Client: Which surface of the target, a bacterial ArsR family transcriptional regulator, does this antibody Fv cover?

Target: MNQLINLFKAFSDLNRLRVLAALSQHEELCACQITELLAITPASVSRHMNILISAHLVESRKEGRWVYYRLNRQNKQVNELVNWVMREFENDPAATETKERMAEILQYTPESLCQKQRQTSCSHKK

Starting design: VH: QVQLQQPGAELVKPGASVKLSCKASGYTFIRSLMNWVKQRPGQGLEWIGNVLPFSGVSNYNEKFKNKATLTVDTSSSTAYMQLSSLTSDDSAFYYCVRRGVESLDYWGQGTLVTVSA VL: EIVMTQAAPSVPVTPGESVSISCRSSKSLLNSEGNNLLNWFLQRPGQSPQLLIYRASNRFSGVPDRFSGSGSETAFTLRTSRVEAEDVGVYYCMQLREPPYTFGSGTKLELK

Folding the sequences together gives this model.
């Protein structure tokens, strides 16, 4: 019961919907790319990512100093719910904005983003 | 209503630098890329580069990498382009342009930079 | 970099005529979602460029429906039906597929 409540609470934020949409379209993203997408403080990004991870919607992995995030696809029924939520979100102008911002962000190297953002997880490379 | 306000003209001497401003209003400044475009009088258009307003990260056309520096001031919703080591080839209109839906959707009126001795 | 070619430097027209302006790219402008990342602009005399068409065929807000865009991949056409005096100016295509973003050389529409 608490897991189900946490799952729906995780969907109930526009910035977290933006993250889920971006990870639905781009298999993995690093923290500085997400920070640029949301245009909020790194602390606020970390809080959102922790909420998504605690709800089992997102997982992280480390490769050297890099931290990457991706959708957690382990639970088939949660995946179906995520897919439905993303289809409904695509009708919102924020979904179109998210897609276009990600296309622009991906043209910058993670190193350049991390350097300008100062102290993101992408700055911890090996 | 999206507006990009630029000063109309700048007269500068060869070898000097100039910093052009673009004050944005009517939208959330930090969520849209700002682009800069050059147009010599009576000629075509050249993309100079863009800047991500939140972080200040810039991407440049290689032709302008050593000529232009793009910055932002988020507190005033203003984008800047500094042009250095000016020559007569730098005499042109310079536009700021917002990135929209797979588009350069709103243009400033442009600043005419005239480089003369 | 992607080269954008507008073969006709000018097109004389009579008010009320239909006119087409061509643009070609040296590389496909299709993205992974099947959208052609091409813009069309009009620059009227003494003014900055204004967006007419994005994604090759989508009219921007406030653009009259006499303007339409077509084409895909490397060949694109802007058409304006029943040309009006306010349509005089230079028409530019531009690609947003990859940096450096590049413009065609322009096609001037002149009333005859």
């Amino acid at each position: 019961m608490n897991q189900l409540i946490n799952l729906f609470k995780a969907f109930s934020d526009l910035n977290r919907l933006r993250v889920l949409a971006a990870l639905s379209q781009h298999e993995e993203l690093c923290a500085c790319q997400i920070t640029e997408l949301l245009a909020i403080t790194p602390a606020s990004v970390s809080r959102h990512m922790n909420i998504l991870i605690s709800a089992h919607l997102v997982e992280s992995r480390k490769e050297g100093r890099w931290v990457y995030y991706r959708l957690n696809r382990q639970n088939k029924q949660v995946n179906e719910l995520v897919n439905w939520v993303m289809r409904e979100f695509e009708n919102d102008p924020a979904a179109t904005e998210t897609k276009e911002r990600m296309a622009e962000i991906l043209q910058y190297t993670p190193e350049s983003l991390c350097q300008k953002q100062r102290q993101t997880s992408c700055s911890h490379k090996k | 209503q999206v507006q990009l306000q630029q000063p109309g003209a700048e007269l500068v001497k060869p070898g000097a630098s100039v910093k052009l401003s673009c004050k944005a209003s009517g939208y959330t400044f930090i969520r849209s890329l700002m682009n800069w475009v050059k147009q010599r009088p009576g000629q075509g258009l050249e993309w100079i580069g863009n800047v991500l307003p939140f972080s200040g990260v810039s991407n440049y056309n290689e032709k302008f990498k050593n000529k232009a520096t793009l910055t932002v001031d988020t507190s005033s919703s203003t984008a800047y382009m500094q042009l250095s080591s000016l020559t007569s080839d730098d005499s042109a209109f310079y536009y700021c342009v917002r990135r929209g839906v797979e588009s350069l959707d709103y243009w400033g009126q442009g600043t005419l930079v005239t480089v003369s001795a | 970099e992607i080269v954008m070619t507008q073969a006709a430097p000018s097109v004389p027209v009579t008010p009320g005529e239909s006119v087409s302006i061509s643009c070609r790219s040296s590389k496909s402008l299709l993205n992974s979602e099947g959208n052609n990342l091409l813009n069309w602009f009009l620059q009227r005399p003494g003014q900055s460029p204004q967006l007419l068409i994005y994604r090759a065929s989508n009219r921007f807000s406030g653009v009259p429906d006499r303007f339409s865009g077509s084409g895909s991949e490397t060949a694109f056409t802007l058409r304006t039906s029943r040309v009006e005096a306010e349509d005089v100016g230079v028409y530019y295509c531009m690609q947003l597929r990859e940096p450096p973003y590049t413009f065609g050389s322009g096609t001037k529409l002149e009333l005859k």

Consultant: It covers a helix end and loop from Thr35 to Ile40, and a largely helical stretch from Glu97 to Lys116. Structures and binding outcomes here are all computed, not measured. Numbering is sequential along each chain; H: and L: mark the antibody's heavy and light chains, and unprefixed residues are the target's. Each variant is compared with its parent, the best design so far.

Client: H:Phe54 in CDR-H2 rests against Thr35, Glu36, Ala39 and Ile40, while H:Gly100 in CDR-H3 grazes Glu100. Does H:F54M/H:G100H bind worse than the parent?

Consultant: Yes, it is predicted to be far worse, with no reliable pose. Methionine may cover that patch less well than a flat ring, or histidine may crowd the loop.

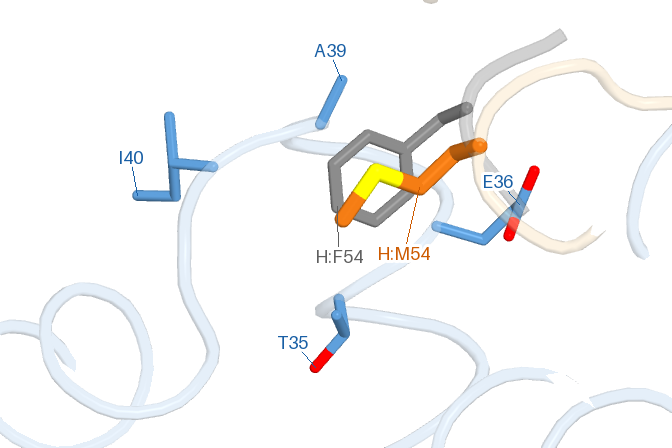
H:F54M beside Thr35, Glu36, Ala39 and Ile40, with the old side chain gray, the new one orange and target residues blue. Here and below, any dashes link polar atoms that lie close in one sampled model; the description keeps to bonds found in a majority of the models.

Client: I only have budget for improvements. H:Asn50 hydrogen-bonds to Tyr108, and L:Pro99 lies against Gln107. Does H:N50Y/L:P99E qualify?

Consultant: It doesn't; predicted binding drops sharply, and the pose is uncertain. Tyrosine may be too bulky beside Tyr108, or glutamate may be unwelcome near this acidic helix.

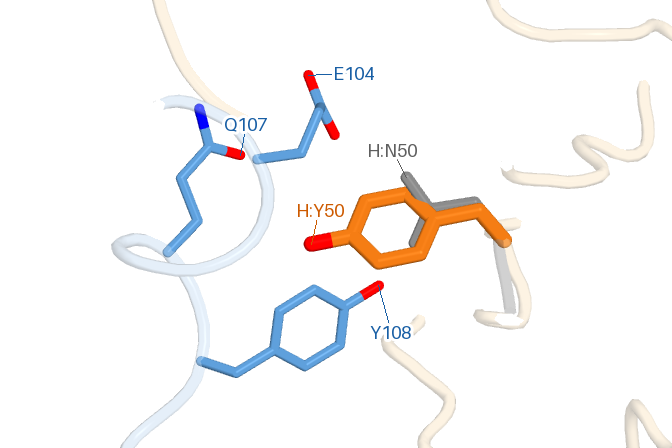
H:N50Y laid onto the parent's pose, with Glu104, Gln107 and Tyr108.

Client: H:Leu33 contacts Glu104, and H:Ser55 hydrogen-bonds to Glu36 through both backbone and side chain. Is the binder improved by H:L33V/H:S55T?

Consultant: It appears not; modelled binding worsens, without a dependable pose. Both replacements branch close to the backbone and may fit awkwardly, but I can't separate their effects.

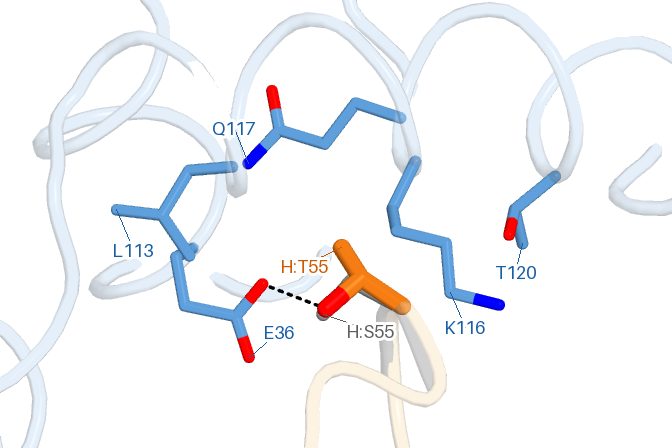
H:S55T with Glu36, Leu113, Lys116, Gln117 and Thr120.

Client: H:Ser32 brushes Arg101. H:Glu102 presses against the like-charged Glu100 and hydrogen-bonds to it through its backbone. What's the verdict on H:S32N/H:E102K?

Consultant: Favorable: stronger predicted binding, so this becomes the parent. H:Asn32 still only brushes Arg101, H:Lys102 has no stable contact, and H:Val101 now meets Glu97. Relief of charge repulsion is a plausible reason, though both mutations came together.

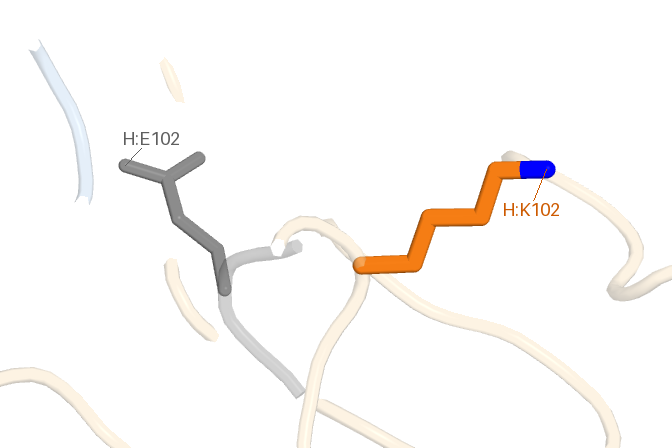
H:E102K, with the old binder laid onto the new pose and no target residue near enough to draw.

Client: In CDR-L1, L:Glu33 leans on Lys99, and L:Leu37 has no lasting contact. Is L:E33N/L:L37M worse than the parent?

Consultant: No, it is predicted to be better, and both mutations carry forward. L:Asn33 hydrogen-bonds to Gln25 and L:Met37 skims Glu100, although H:Arg31 loses a bond to the target's Leu37 backbone. The new hydrogen bond may help, as may shedding another negative charge.

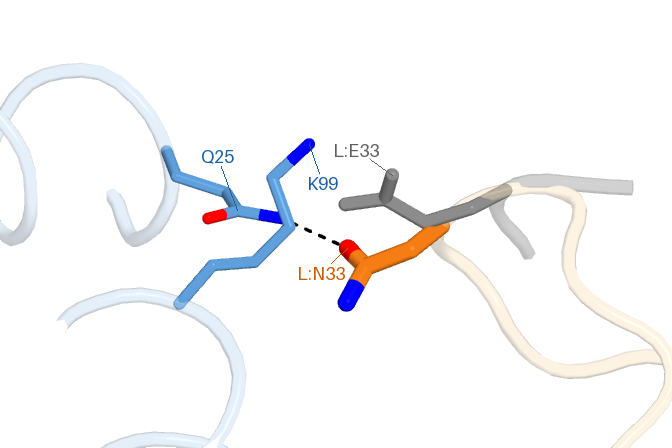
L:E33N with Gln25 and Lys99.

Client: H:Ile30 in CDR-H1 sits against Ala39. Does H:I30T earn a place in my budget?

Consultant: It doesn't; computed binding goes down. Threonine hardly reaches Ala39, and L:Tyr101 loses its hydrogen bond to Glu104. A smaller, more polar residue probably covers the alanine's methyl group less well.

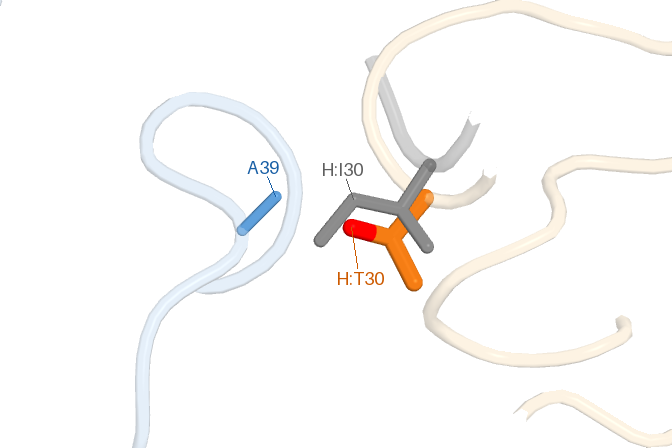
H:I30T beside Ala39.

Client: L:Asn33 bonds to Gln25, and L:Pro99 still lies against Gln107. Does L:N33S/L:P99E improve the binder?

Consultant: It appears not; predicted binding is much weaker. L:Ser33 loses Gln25, while L:Glu99 keeps touching Gln107. Hydrogen bonds from H:Ser55 to Thr120 and L:Tyr101 to Glu104 also disappear. Serine may be too short, and L:P99E has now featured in two large losses, though never alone.

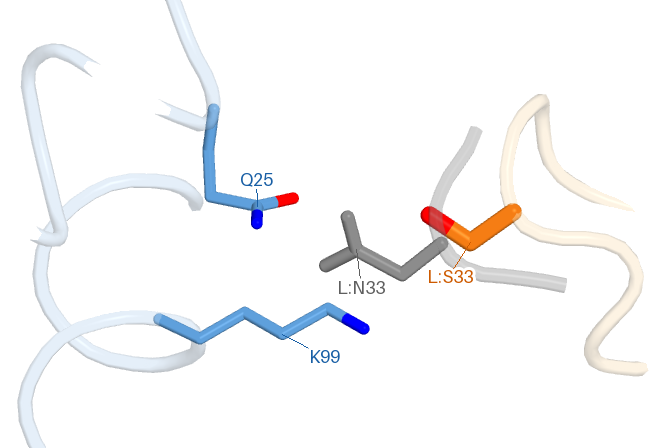
L:N33S with Gln25 and Lys99.

Client: H:Leu104 in CDR-H3 makes no consistent target contact. What's the verdict on H:L104K?

Consultant: Favorable: binding is predicted to strengthen, giving a new parent. The lysine makes no consistent contact either. Elsewhere, H:Leu52 gains Ile105, H:Lys102 gains Thr96, and H:Asn59 bonds to the Gln107 backbone, while H:Arg99 and L:Tyr101 both let go of Glu104, costing a salt bridge and a hydrogen bond. The effect looks indirect, perhaps a shifted loop or longer-range attraction to the acidic helix.

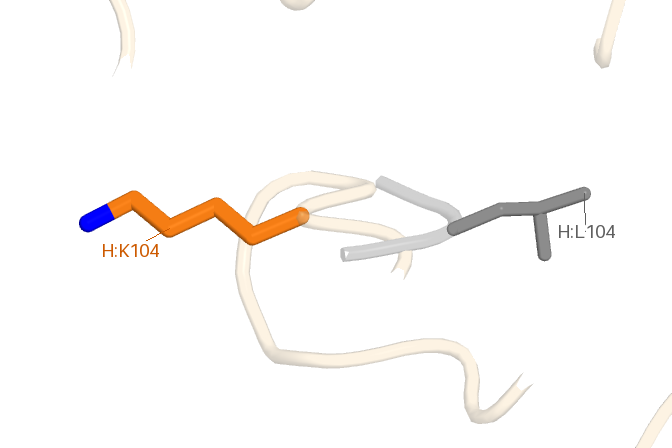
H:L104K, with the old binder laid onto the new pose and no target residue within drawing range.

Client: H:Val57 nestles among Tyr108, Ser112, Leu113 and Lys116. Is H:V57I worse than the parent?

Consultant: No, it is predicted to be equivalent, so the parent stays. Isoleucine touches the same residues, and H:Asn59 loses its Gln107 bond. The extra carbon seems tolerated without adding anything.

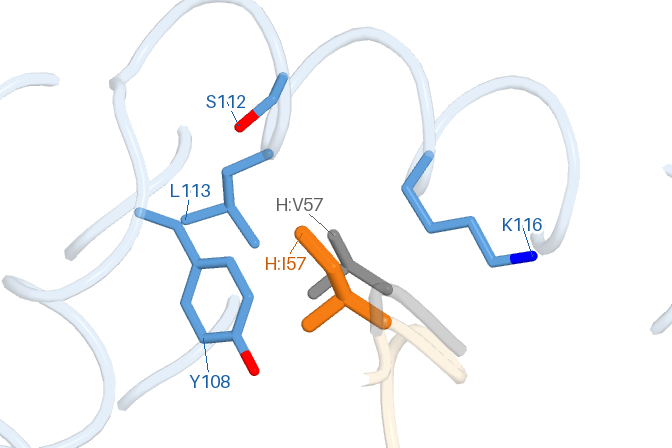
H:V57I among Tyr108, Ser112, Leu113 and Lys116.

Client: Take that same valine together with H:Asp105, which has no persistent contact. Does H:V57I/H:D105L qualify for the budget?

Consultant: It doesn't; modelled binding is flat. H:Ile57 keeps the valine's neighbors, and H:Leu105 stays out of contact. H:Asn59 trades its Gln107 bond for one to Tyr108, while H:Asn50 loses Tyr108 and H:Val101 loses Glu97. Evidently, removing a negative charge doesn't help everywhere.

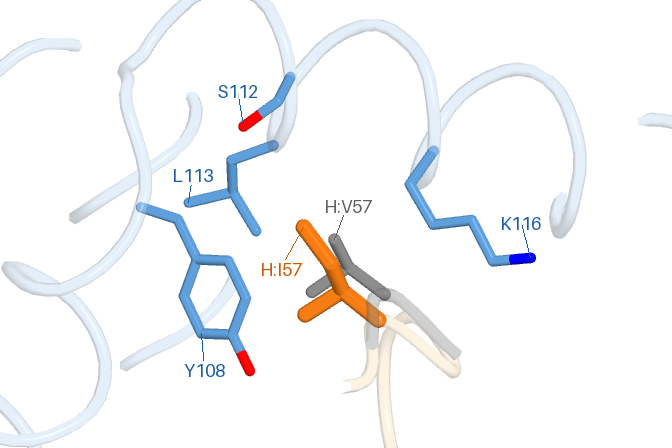
H:V57I in the double variant, with Tyr108, Ser112, Leu113 and Lys116.

Client: H:Arg31 forms a salt bridge with Glu97, bonds to the Leu37 and Leu38 backbones, and uses its own backbone to bond to Arg101, though it sits near the like-charged Arg18. H:Ser103 grazes Glu100. Is H:R31Y/H:S103N an improvement?

Consultant: It appears not; predicted binding worsens. H:Tyr31 meets Ala39 and keeps the Arg101 bond, but loses the other links. H:Asn103 has no stable contact, and the Ile105, Thr96 and Glu100 contacts of H:Leu52 and H:Lys102 fade. I suspect the loss of arginine's charge and multiple hydrogen-bond donors, although the second mutation may contribute.

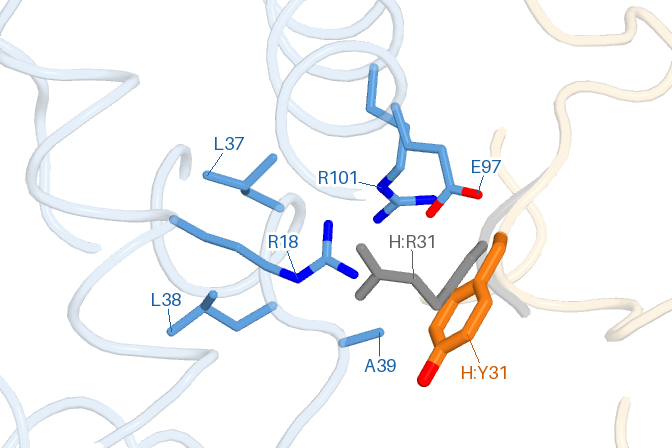
H:R31Y with Arg18, Leu37, Leu38, Ala39, Glu97 and Arg101.

Client: H:Asn32 only brushes Arg101. What's the verdict on reverting it with H:N32S?

Consultant: Indifferent: no real predicted change, so asparagine stays. Serine makes the same faint contact. That suggests H:E102K supplied the earlier gain, although the background has changed since.

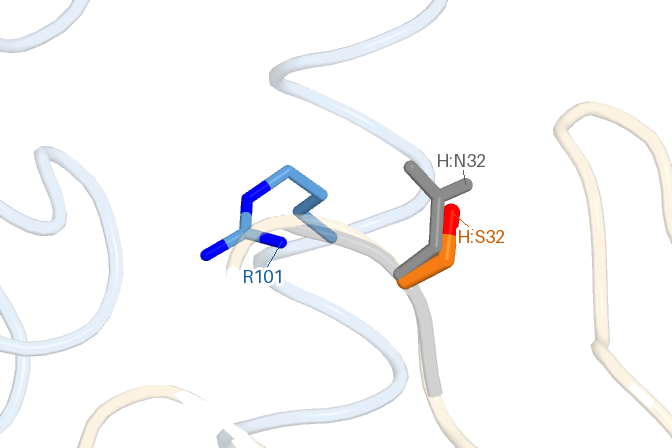
H:N32S beside Arg101.

Client: L:Arg55 in CDR-L2 forms a salt bridge with Glu100. Is L:R55H worse than the parent?

Consultant: No, the prediction is about the same, and arginine is retained. Histidine scarcely reaches Glu100, and H:Asn59 loses its Gln107 bond. The salt bridge may be worth little because water competes for both charges.

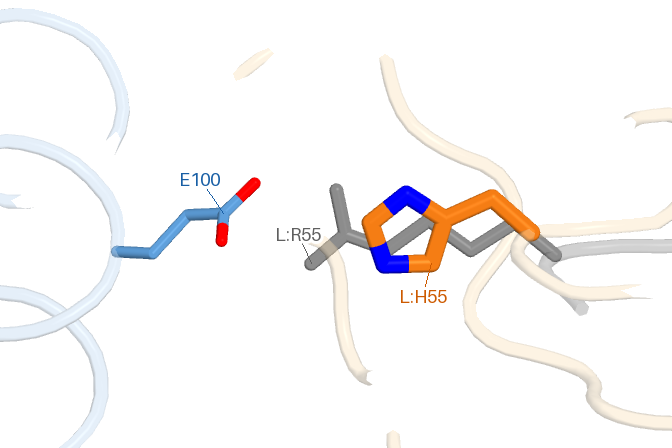
L:R55H beside Glu100.

Client: H:Arg31 ties Glu97 to the Leu37 and Leu38 backbones, and L:Asn33 bonds to Gln25. Does H:R31S/L:N33G merit the budget?

Consultant: It doesn't; expected binding goes down. H:Ser31 keeps only the backbone bond to Arg101, L:Gly33 loses Gln25, and H:Asn59 loses its Gln107 bond. Both replacements are probably too short, but their shares of the loss are unknown.

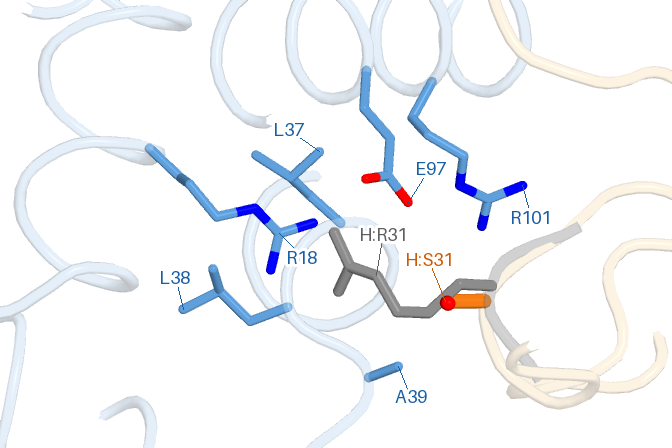
H:R31S with Arg18, Leu37, Leu38, Ala39, Glu97 and Arg101.

Client: Which design comes out best overall?

Consultant: The one carrying H:S32N/H:E102K/H:L104K/L:E33N/L:L37M. It is predicted to bind far better than the start, with a confidently modelled interface.

Final design: VH: QVQLQQPGAELVKPGASVKLSCKASGYTFIRNLMNWVKQRPGQGLEWIGNVLPFSGVSNYNEKFKNKATLTVDTSSSTAYMQLSSLTSDDSAFYYCVRRGVKSKDYWGQGTLVTVSA VL: EIVMTQAAPSVPVTPGESVSISCRSSKSLLNSNGNNMLNWFLQRPGQSPQLLIYRASNRFSGVPDRFSGSGSETAFTLRTSRVEAEDVGVYYCMQLREPPYTFGSGTKLELK

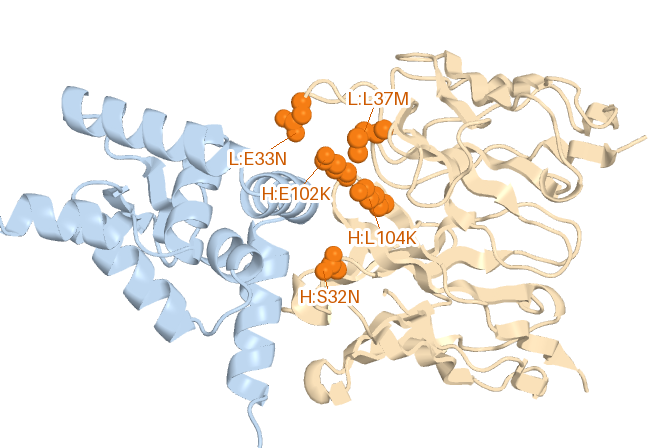
The final complex, with the target pale blue, the binder pale orange and side chains that differ from the start as orange spheres.

Client: So what does this target want from a binder?

Consultant: The predictions favor keeping the CDR-H2 surface: aromatic H:Phe54 over Thr35 to Ile40, small polar H:Ser55 at Glu36, and H:Asn50, H:Leu52, H:Asn59 and valine or isoleucine at H:57 around Tyr108. They favor arginine at H:31 for Glu97 and the nearby backbone, isoleucine over threonine at H:30, and asparagine at L:33 for Gln25. Lysines at H:102 and H:104 suit the acidic helix, even without salt bridges, whereas H:32, H:105 and L:55 tolerate the replacements tried.

Avoid an acidic residue facing Glu100, and be wary of shortening H:Arg31 or L:Asn33, enlarging H:Asn50 or H:Gly100, changing H:Leu33, or putting glutamate at L:99. Those cautions rest on paired mutations, so the blame at any one position remains uncertain.